The starting design is a nanobody, a single antibody domain of 125 residues, and it has no settled place on its target: the model cannot position it with any confidence. The target is an AlpA family transcriptional regulator from Azonexus, and the sequence used may be just one domain of it.

Target: MVNKEKVLAEEEKLVARQRAEARRAIVHQLLEQFSRLPNEAHVRLPVVMALYACSAATVWRNVKTGAVPVPRKFGSRVTAWNVGELRASLAA

Starting nanobody: QVQLQESGGGLVQAGGSLRLSCAASGRISGLLTMGWFRQAPGKEREFVAAIIIIIGITKYVDSVKGRFTISRDNSKNTVYLEMNSLKPEDTAVYYCGADYGPFRRGVDAEKYDYWGQGTQVTVSS

Predicted structure:
């Protein structure tokens, strides 16, 4: 029991490090894409998570508090944020 | 893993200008916020300005808006603070900081992982 828990903890540490490295690479790519978009464009939740460096749950909580702009809906369940509004919010 | 070096501080009369530089070296990857903070004797280190390097979004404390400008070099590893219309209350040691972790709203000094040694700015009346 104790040896199995120790092995699992070490494996969890290694996986967490690799996941953190992968997440940083994805965030960098999303931010580079965002920097090239016009203000009229719209972006989906993963880009917003990268901009505010938070989880999806935190994005939605912050939409309710007003810390993140309210998104728009496009047709059948597509939710997206205006790039110009996001830029203004990050600068405030 | 990241080293920060400030330069450009000095003595200037009120109404004058200075340009601070902060060169970052070492391992730079992912989202990096660089910021300027200042600390006067007997006071806490306070936020002055920050920039999200990759996307160029800037923030300022209200007392410096319109007078100070944070900007970045094309290299993306050097940031500047142009300080115009300097006042005696701007007198402080100015520190450059870098945050290698998640972007933070309302920039808090305690959250920055890397700091330079500071450069003294003295504004005489």
């Amino acid at each position: 029991m104790v040896n199995k828990e120790k092995v699992l903890a070490e494996e969890e540490k290694l996986v967490a490090r690799q996941r953190a490295e992968a997440r940083r690479a994805i965030v960098h790519q999303l931010l580079e894409q965002f920097s090239r978009l016009p203000n009229e464009a719209h972006v989906r939740l993963p880009v917003v998570m990268a901009l505010y460096a938070c989880s999806a749950a935190t994005v939605w909580r912050n939409v309710k508090t007003g810390a993140v702009p309210v998104p728009r809906k496009f047709g059948s369940r597509v939710t997206a944020w205006n790039v110009g509004e996001l830029r203004a919010s990050l600068a405030a | 893993q990241v080293q920060l070096q400030e330069s450009g501080g000095g003595l200037v009369q009120a109404g004058g200008s200075l340009r601070l530089s902060c060169a970052a070296s070492g391992r730079i990857s992912g989202l990096l916020t660089m910021g300027w903070f200042r600390q006067a004797p007997g006071k806490e280190r306070e936020f002055v300005a920050a920039i999200i390097i990759i996307i160029g979004i800037t923030k300022y404390v209200d007392s410096v808006k319109g007078r100070f400008t944070i900007s970045r070099d094309n290299s993306k590893n050097t940031v500047y603070l142009e300080m115009n219309s300097l006042k005696p209350e701007d007198t402080a040691v100015y520190y450059c900081g870098a945050d290698y972790g998640p972007f933070r709203r309302g920039v808090d000094a305690e959250k920055y992982d890397y700091w330079g040694q500071g450069t003294q700015v003295t504004v005489s009346s």

Residues are numbered sequentially along each chain, not by an antibody scheme. Every structure and every verdict on binding here is computed, and none is measured. Each variant is built on and compared with the reference, the best design so far, which at first is the starting nanobody.

The first variant has proline in place of Ser29 in the binder's CDR1 loop and aspartate in place of Lys59 in CDR2. Neither original residue has a known partner on the target. The variant underperforms in silico. It has no reliable pose either, so contacts cannot say whether the stiffer backbone or the reversed charge matters.

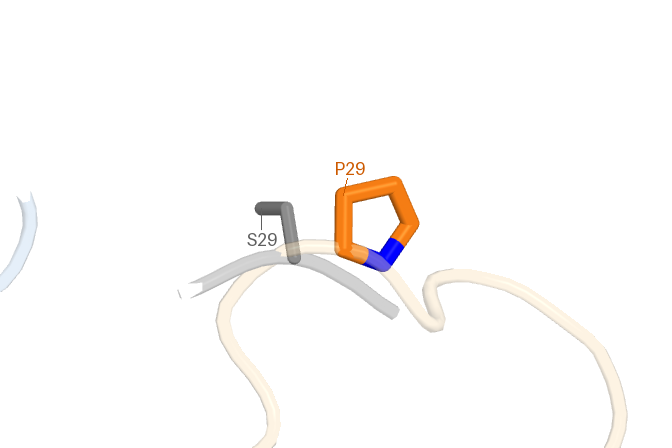
Proline in place of Ser29, with the old binder laid onto the new pose and no target residue near enough to draw; close-ups show old side chains in gray, new ones in orange and target residues in blue. Each close-up shows one of several predicted models, with close polar atoms joined by dashes; the discussion ignores those that don't recur across predictions.

Next come leucine in place of Thr58 and valine in place of Lys59, CDR2 neighbors with no defined contacts. Predicted affinity is lower. Making this stretch more hydrophobic leaves the nanobody's position as uncertain as before.

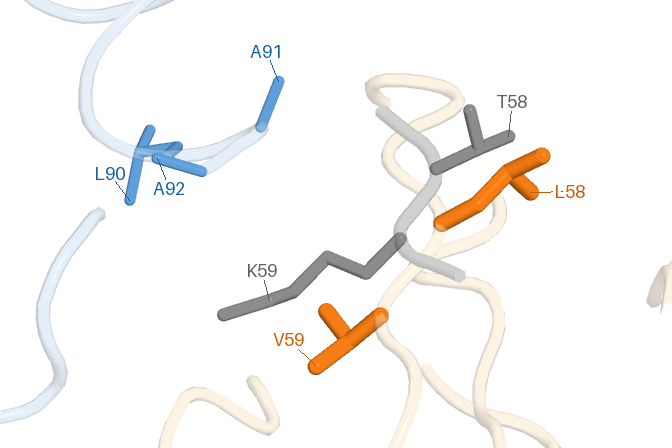
Leucine in place of Thr58 and valine in place of Lys59, with target Leu90, Ala91 and Ala92.

In CDR3, a variant puts glycine in place of Pro102 and isoleucine in place of Arg105, both without established partners. By the model, it is less likely to bind. No dependable interface appears. Glycine may loosen a loop that proline restrains, but the effects of the two substitutions cannot be separated.

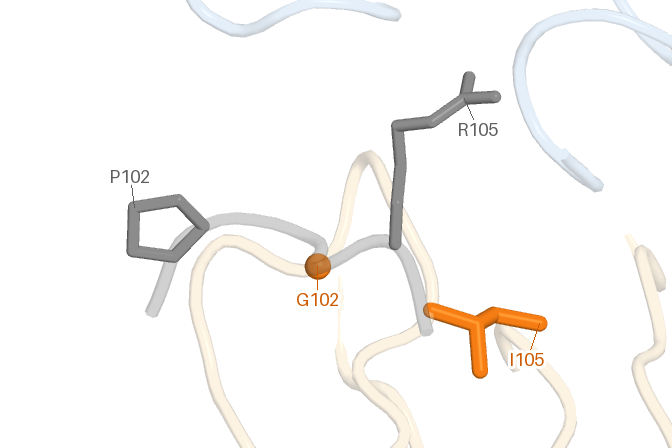
Glycine in place of Pro102 and isoleucine in place of Arg105, with the old binder laid onto the new pose and no target residue in range.

Valine in place of Ile57 in CDR2 is paired with alanine in place of Tyr100 in CDR3. What the original residues touch is unknown. The pair underperforms the reference in silico. Both side chains shrink, the tyrosine losing its whole ring, but with the pose still unresolved the cause is unclear.

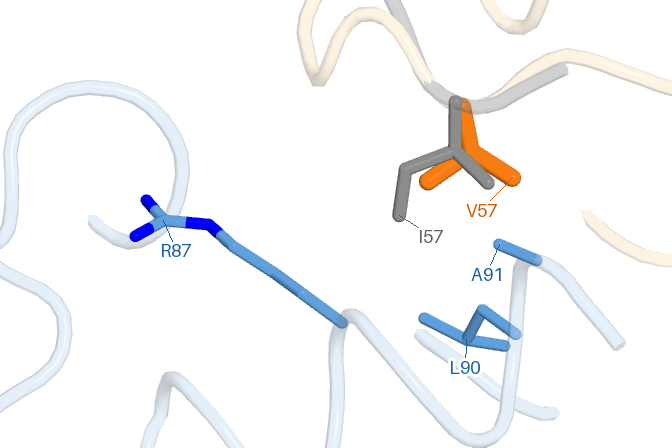
Valine in place of Ile57, with target Arg87, Leu90 and Ala91.

Tyrosine in place of Pro102 is tried alone, again at a position with no assigned contact. Predicted affinity falls. The aromatic ring brings no trustworthy pose. Both variants that remove this proline have done worse, so it may help shape CDR3 in the starting design.

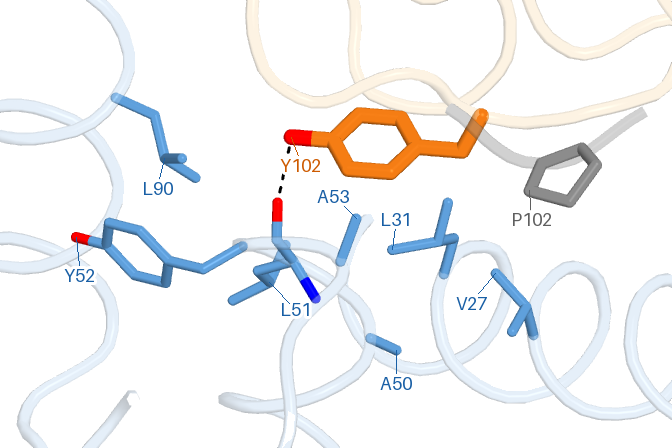
Tyrosine in place of Pro102, with the old binder laid onto the new pose and target residues including Val27, Leu31, Leu51, Tyr52 and Leu90.

Another single substitution puts glycine in place of Lys59, whose partners remain undefined. The model rates this variant less likely to bind, and still cannot place it. Aspartate, valine and glycine at 59 have now all appeared in weaker predictions, which suggests that the lysine is useful, though only glycine tests this in isolation.

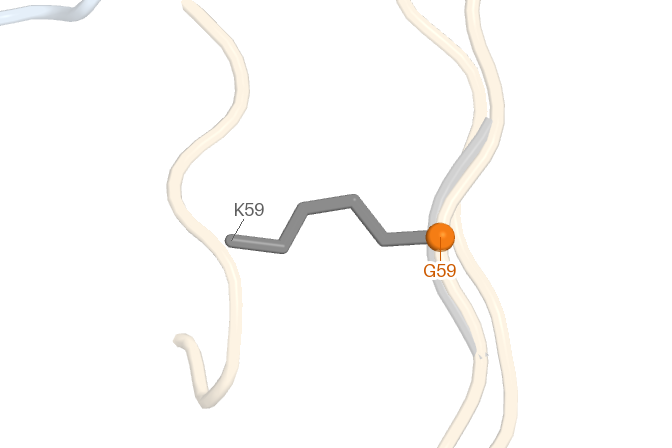
Glycine in place of Lys59, with the old binder laid onto the new pose and no target residue close enough to show.

The following variant has arginine in place of Ile54 in CDR2 and lysine in place of Arg105 in CDR3, neither of which has a reliable contact. It underperforms in silico. One substitution adds a charge to a hydrophobic stretch and the other preserves a charge, but there is no firm interface to explain the result. The starting design remains the reference.

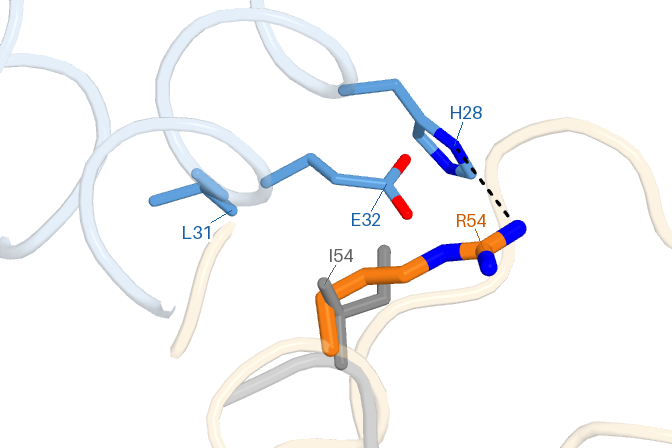
Arginine in place of Ile54, with target His28, Leu31 and Glu32.

Arginine in place of Asp99 is combined with isoleucine in place of Arg105, both CDR3 positions without known partners. Predicted affinity is higher, and this variant becomes the reference. The nanobody now takes a defined pose, with the backbone of Ile105 hydrogen-bonded to the backbone of target Leu90, near the end of the target chain. Arg99 has no persistent contact with the target.

Isoleucine favors an extended backbone and could suit such a pairing, while Arg99 might act through the shape of the loop. Ile105 did not rescue the earlier variant with Gly102, so the gain belongs to the pair.

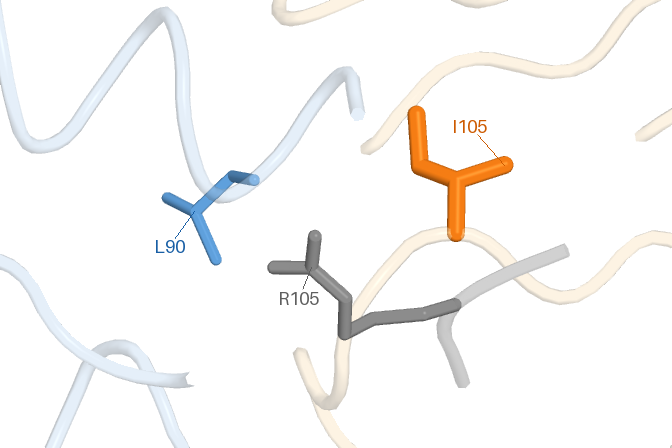
Isoleucine in place of Arg105, with the old binder laid onto the new pose and target Leu90.

On this background, valine in place of Ile57 is tried alone. The isoleucine lies against target Arg87, Leu90 and Ala91. The variant outperforms the reference in silico and replaces it. Val57 keeps the same partners, and binder Arg104 now also rests against target Leu90. A branched side chain shorter by one carbon may let the loops settle more closely around this helix end. The earlier setback with Val57 came alongside Ala100 and in a different background, so it was a poor guide to valine itself.

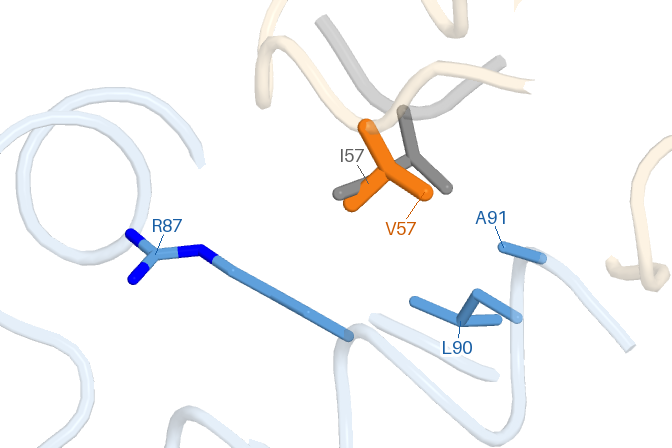
Valine in place of Ile57, with target Arg87, Leu90 and Ala91.

The next variant has lysine in place of Leu32 in CDR1 and leucine in place of Phe103 in CDR3. Leu32 has no lasting target contact, and Phe103 only grazes target Leu90. By the model, the variant is more likely to bind, and both substitutions are carried forward. Leu103 nestles against target Leu31 and Leu51, while Lys32 stays out of steady contact.

The interface shifts elsewhere too. Binder Lys59 gains a nonpolar contact with target Ala91 and loses its hydrogen bond to the backbone of Ala92. Binder Leu31 leaves target Leu31, and binder Arg104 loses a hydrogen bond to the backbone of target Ala67. A flexible aliphatic side chain plausibly fits the target's leucines better than a flat ring does, although Lys32 may contribute indirectly.

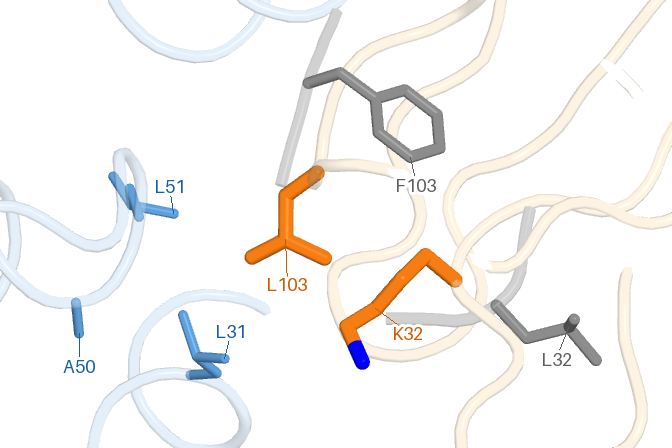
Leucine in place of Phe103 and lysine in place of Leu32, with the old binder laid onto the new pose and target Leu31, Ala50 and Leu51.

Leucine in place of Ile53 in CDR2 comes with lysine in place of Gly106 in CDR3. Neither old residue touches the target consistently. Predicted affinity rises, making this the new reference. The new residues make no steady contact either, but binder Arg104 gains a hydrogen bond to the backbone of target Ser89, and Val57 lets go of target Leu90. The effect is presumably indirect, through the way the loops hold their contacting residues, and cannot be assigned to either substitution.

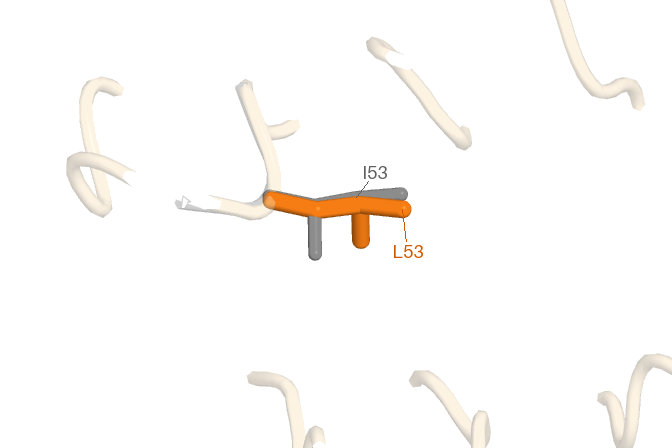
Leucine in place of Ile53, with no target residue near enough to draw.

A further variant puts leucine in place of Ile54 and tyrosine in place of Leu103. Ile54 sits against His28, Leu31 and Glu32 along one target helix, and Leu103 against target Leu31 and Leu51. The variant underperforms in silico. Leu54 keeps the partners that isoleucine had, but Tyr103 retains only Leu31. Binder Arg104 loses its bond to target Ser89, while Val57 regains target Leu90. Like phenylalanine before it, tyrosine misses Leu51, which hints that a ring fits poorly here. The altered branching at 54 may also carry a cost.

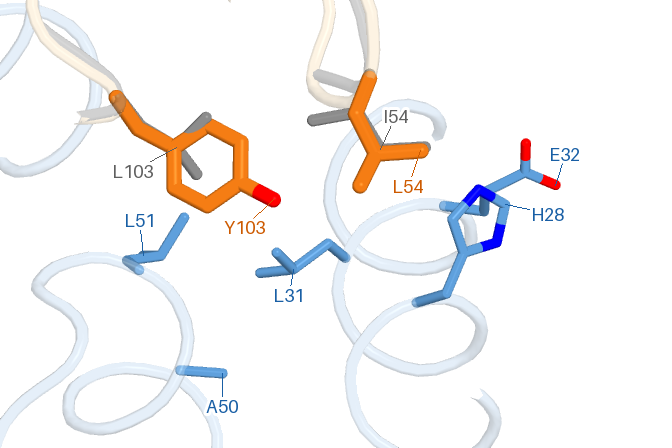
Leucine in place of Ile54 and tyrosine in place of Leu103, with target His28, Leu31, Glu32, Ala50 and Leu51.

Threonine in place of Ile54 is paired with valine in place of Arg104. The isoleucine covers target His28, Leu31 and Glu32, and the arginine hydrogen-bonds to the backbone of target Ser89. Predicted affinity is far lower. Thr54 merely brushes target Leu31 and Ser35, and Val104 makes only glancing contact with Leu90. Threonine is smaller and more polar than isoleucine, and valine lacks both the reach and the side-chain hydrogen-bond donors of arginine. Weakening both sides of the interface at once probably explains the size of the drop.

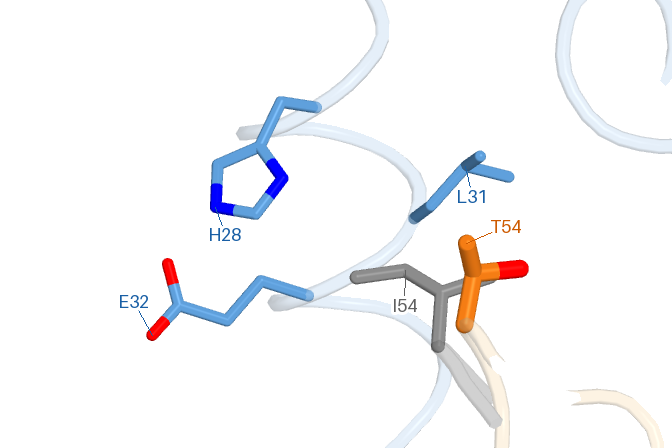
Threonine in place of Ile54, with target His28, Leu31 and Glu32.

The next pair is aspartate in place of Ser29 and glutamate in place of Pro102, neither in regular contact with the target. Predicted affinity is essentially unchanged, and the reference stays. The acidic side chains find no steady partners, which likely explains why the added charge is tolerated. Whatever Pro102 did for the starting design, it does not seem essential here.

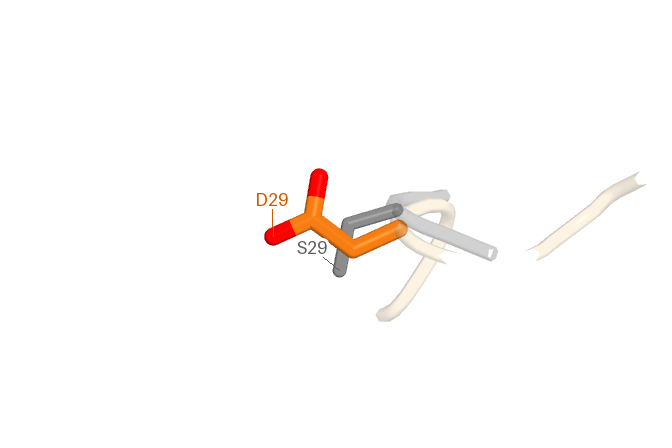
Aspartate in place of Ser29, with no target residue in range.

Phenylalanine in place of Ile54 is tested alone, at the position facing target His28, Leu31 and Glu32. This variant is less likely to bind, by the model. Phe54 touches the same residues, so the list of partners does not explain the decline. Shape may: every replacement tried at 54 has been part of a weaker prediction, consistent with a preference for a compact, nonpolar side chain that branches close to the backbone.

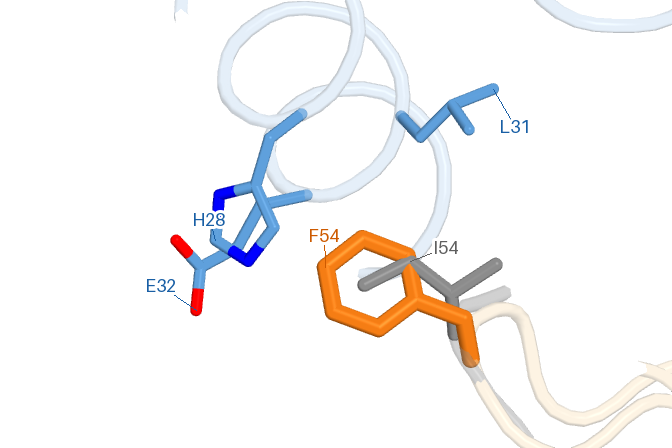
Phenylalanine in place of Ile54, with target His28, Leu31 and Glu32.

Leucine in place of Ile54 returns, now with methionine in place of Ile55. Ile54 meets target His28, Leu31 and Glu32, while Ile55 rests on a hydrophobic patch formed by target Leu31, Phe34 and Leu51. The variant underperforms by a wide margin in silico, and the model can no longer place it reliably. Leu54 was compatible with a defined pose earlier, so suspicion falls on the long, flexible methionine, or on losing both neighboring isoleucines together.

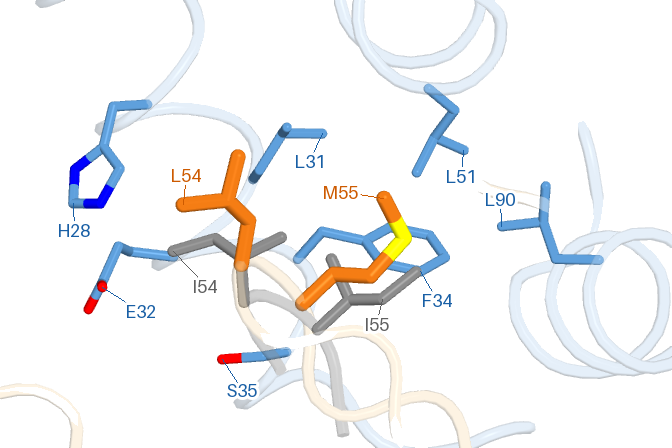
Leucine in place of Ile54 and methionine in place of Ile55, with target His28, Leu31, Glu32, Phe34, Ser35, Leu51 and Leu90.

Asparagine in place of Ile55 is combined with tryptophan in place of Ile105. Ile55 contacts target Leu31, Phe34 and Leu51, and Ile105 lies against target Ala91 while pairing its backbone with that of Leu90. The model finds this variant far less likely to bind, and the defined pose disappears. A polar amide probably suits the hydrophobic patch poorly, and a bulky indole could disturb the backbone pairing. Either or both could be responsible.

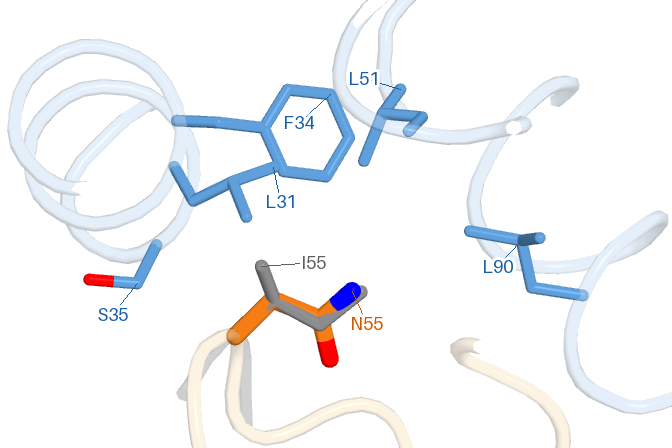
Asparagine in place of Ile55, with the variant laid onto the earlier design's pose and target Leu31, Phe34, Ser35, Leu51 and Leu90.

The best design overall is the reference that gained Leu53 and Lys106, and it also carries Lys32, Val57, Arg99, Leu103 and Ile105. Its predicted affinity is far higher than that of the starting nanobody, and its interface is modelled with confidence.

Final nanobody: QVQLQESGGGLVQAGGSLRLSCAASGRISGLKTMGWFRQAPGKEREFVAAIILIIGVTKYVDSVKGRFTISRDNSKNTVYLEMNSLKPEDTAVYYCGARYGPLRIKVDAEKYDYWGQGTQVTVSS

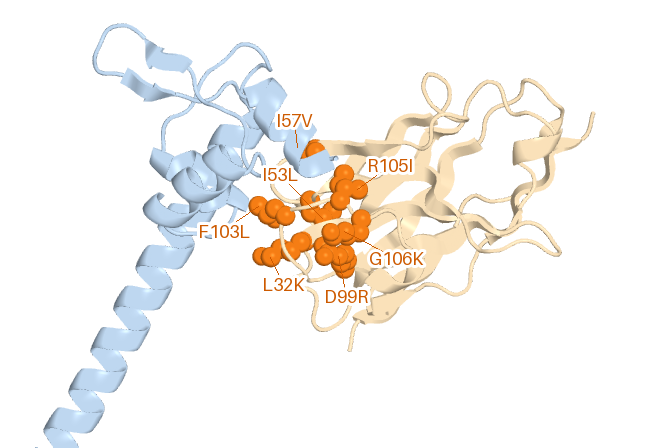
The whole final complex, with the target in pale blue, the binder in pale orange and side chains that differ from the start as orange spheres.

The predictions favor a binder that uses CDR2 and CDR3 to hold two neighboring features of this target. One is a helical, largely hydrophobic surface around target Leu31, Phe34 and Leu51, which is best served by branched aliphatic side chains. Binder Ile55 covers that patch, Leu103 joins it at Leu31 and Leu51, and Ile54 spans target His28, Leu31 and Glu32.

The other is the end of the target's last helix, where the predictions favor small nonpolar contacts and hydrogen bonds to the backbone. Binder Val57 fits against target Arg87 and Ala91, and Ile105 pairs its backbone with Leu90 while leaning on Ala91. Long hydrogen-bond donors complete the hold, with binder Arg104 reaching the backbone of target Ser89 and Lys59 that of Ala91.

By the model, the things to avoid are rings at binder positions 54 and 103, polar residues or even similar hydrophobic ones at 54 and 55, short side chains at 59 and 104, and great bulk at 105, though much of this evidence comes from paired substitutions. Positions 29 and 102 tolerate acidic residues in the final pose. Other positions away from the target still deserve attention, since substitutions at 53 and 106 together raise predicted affinity without making any steady contact of their own.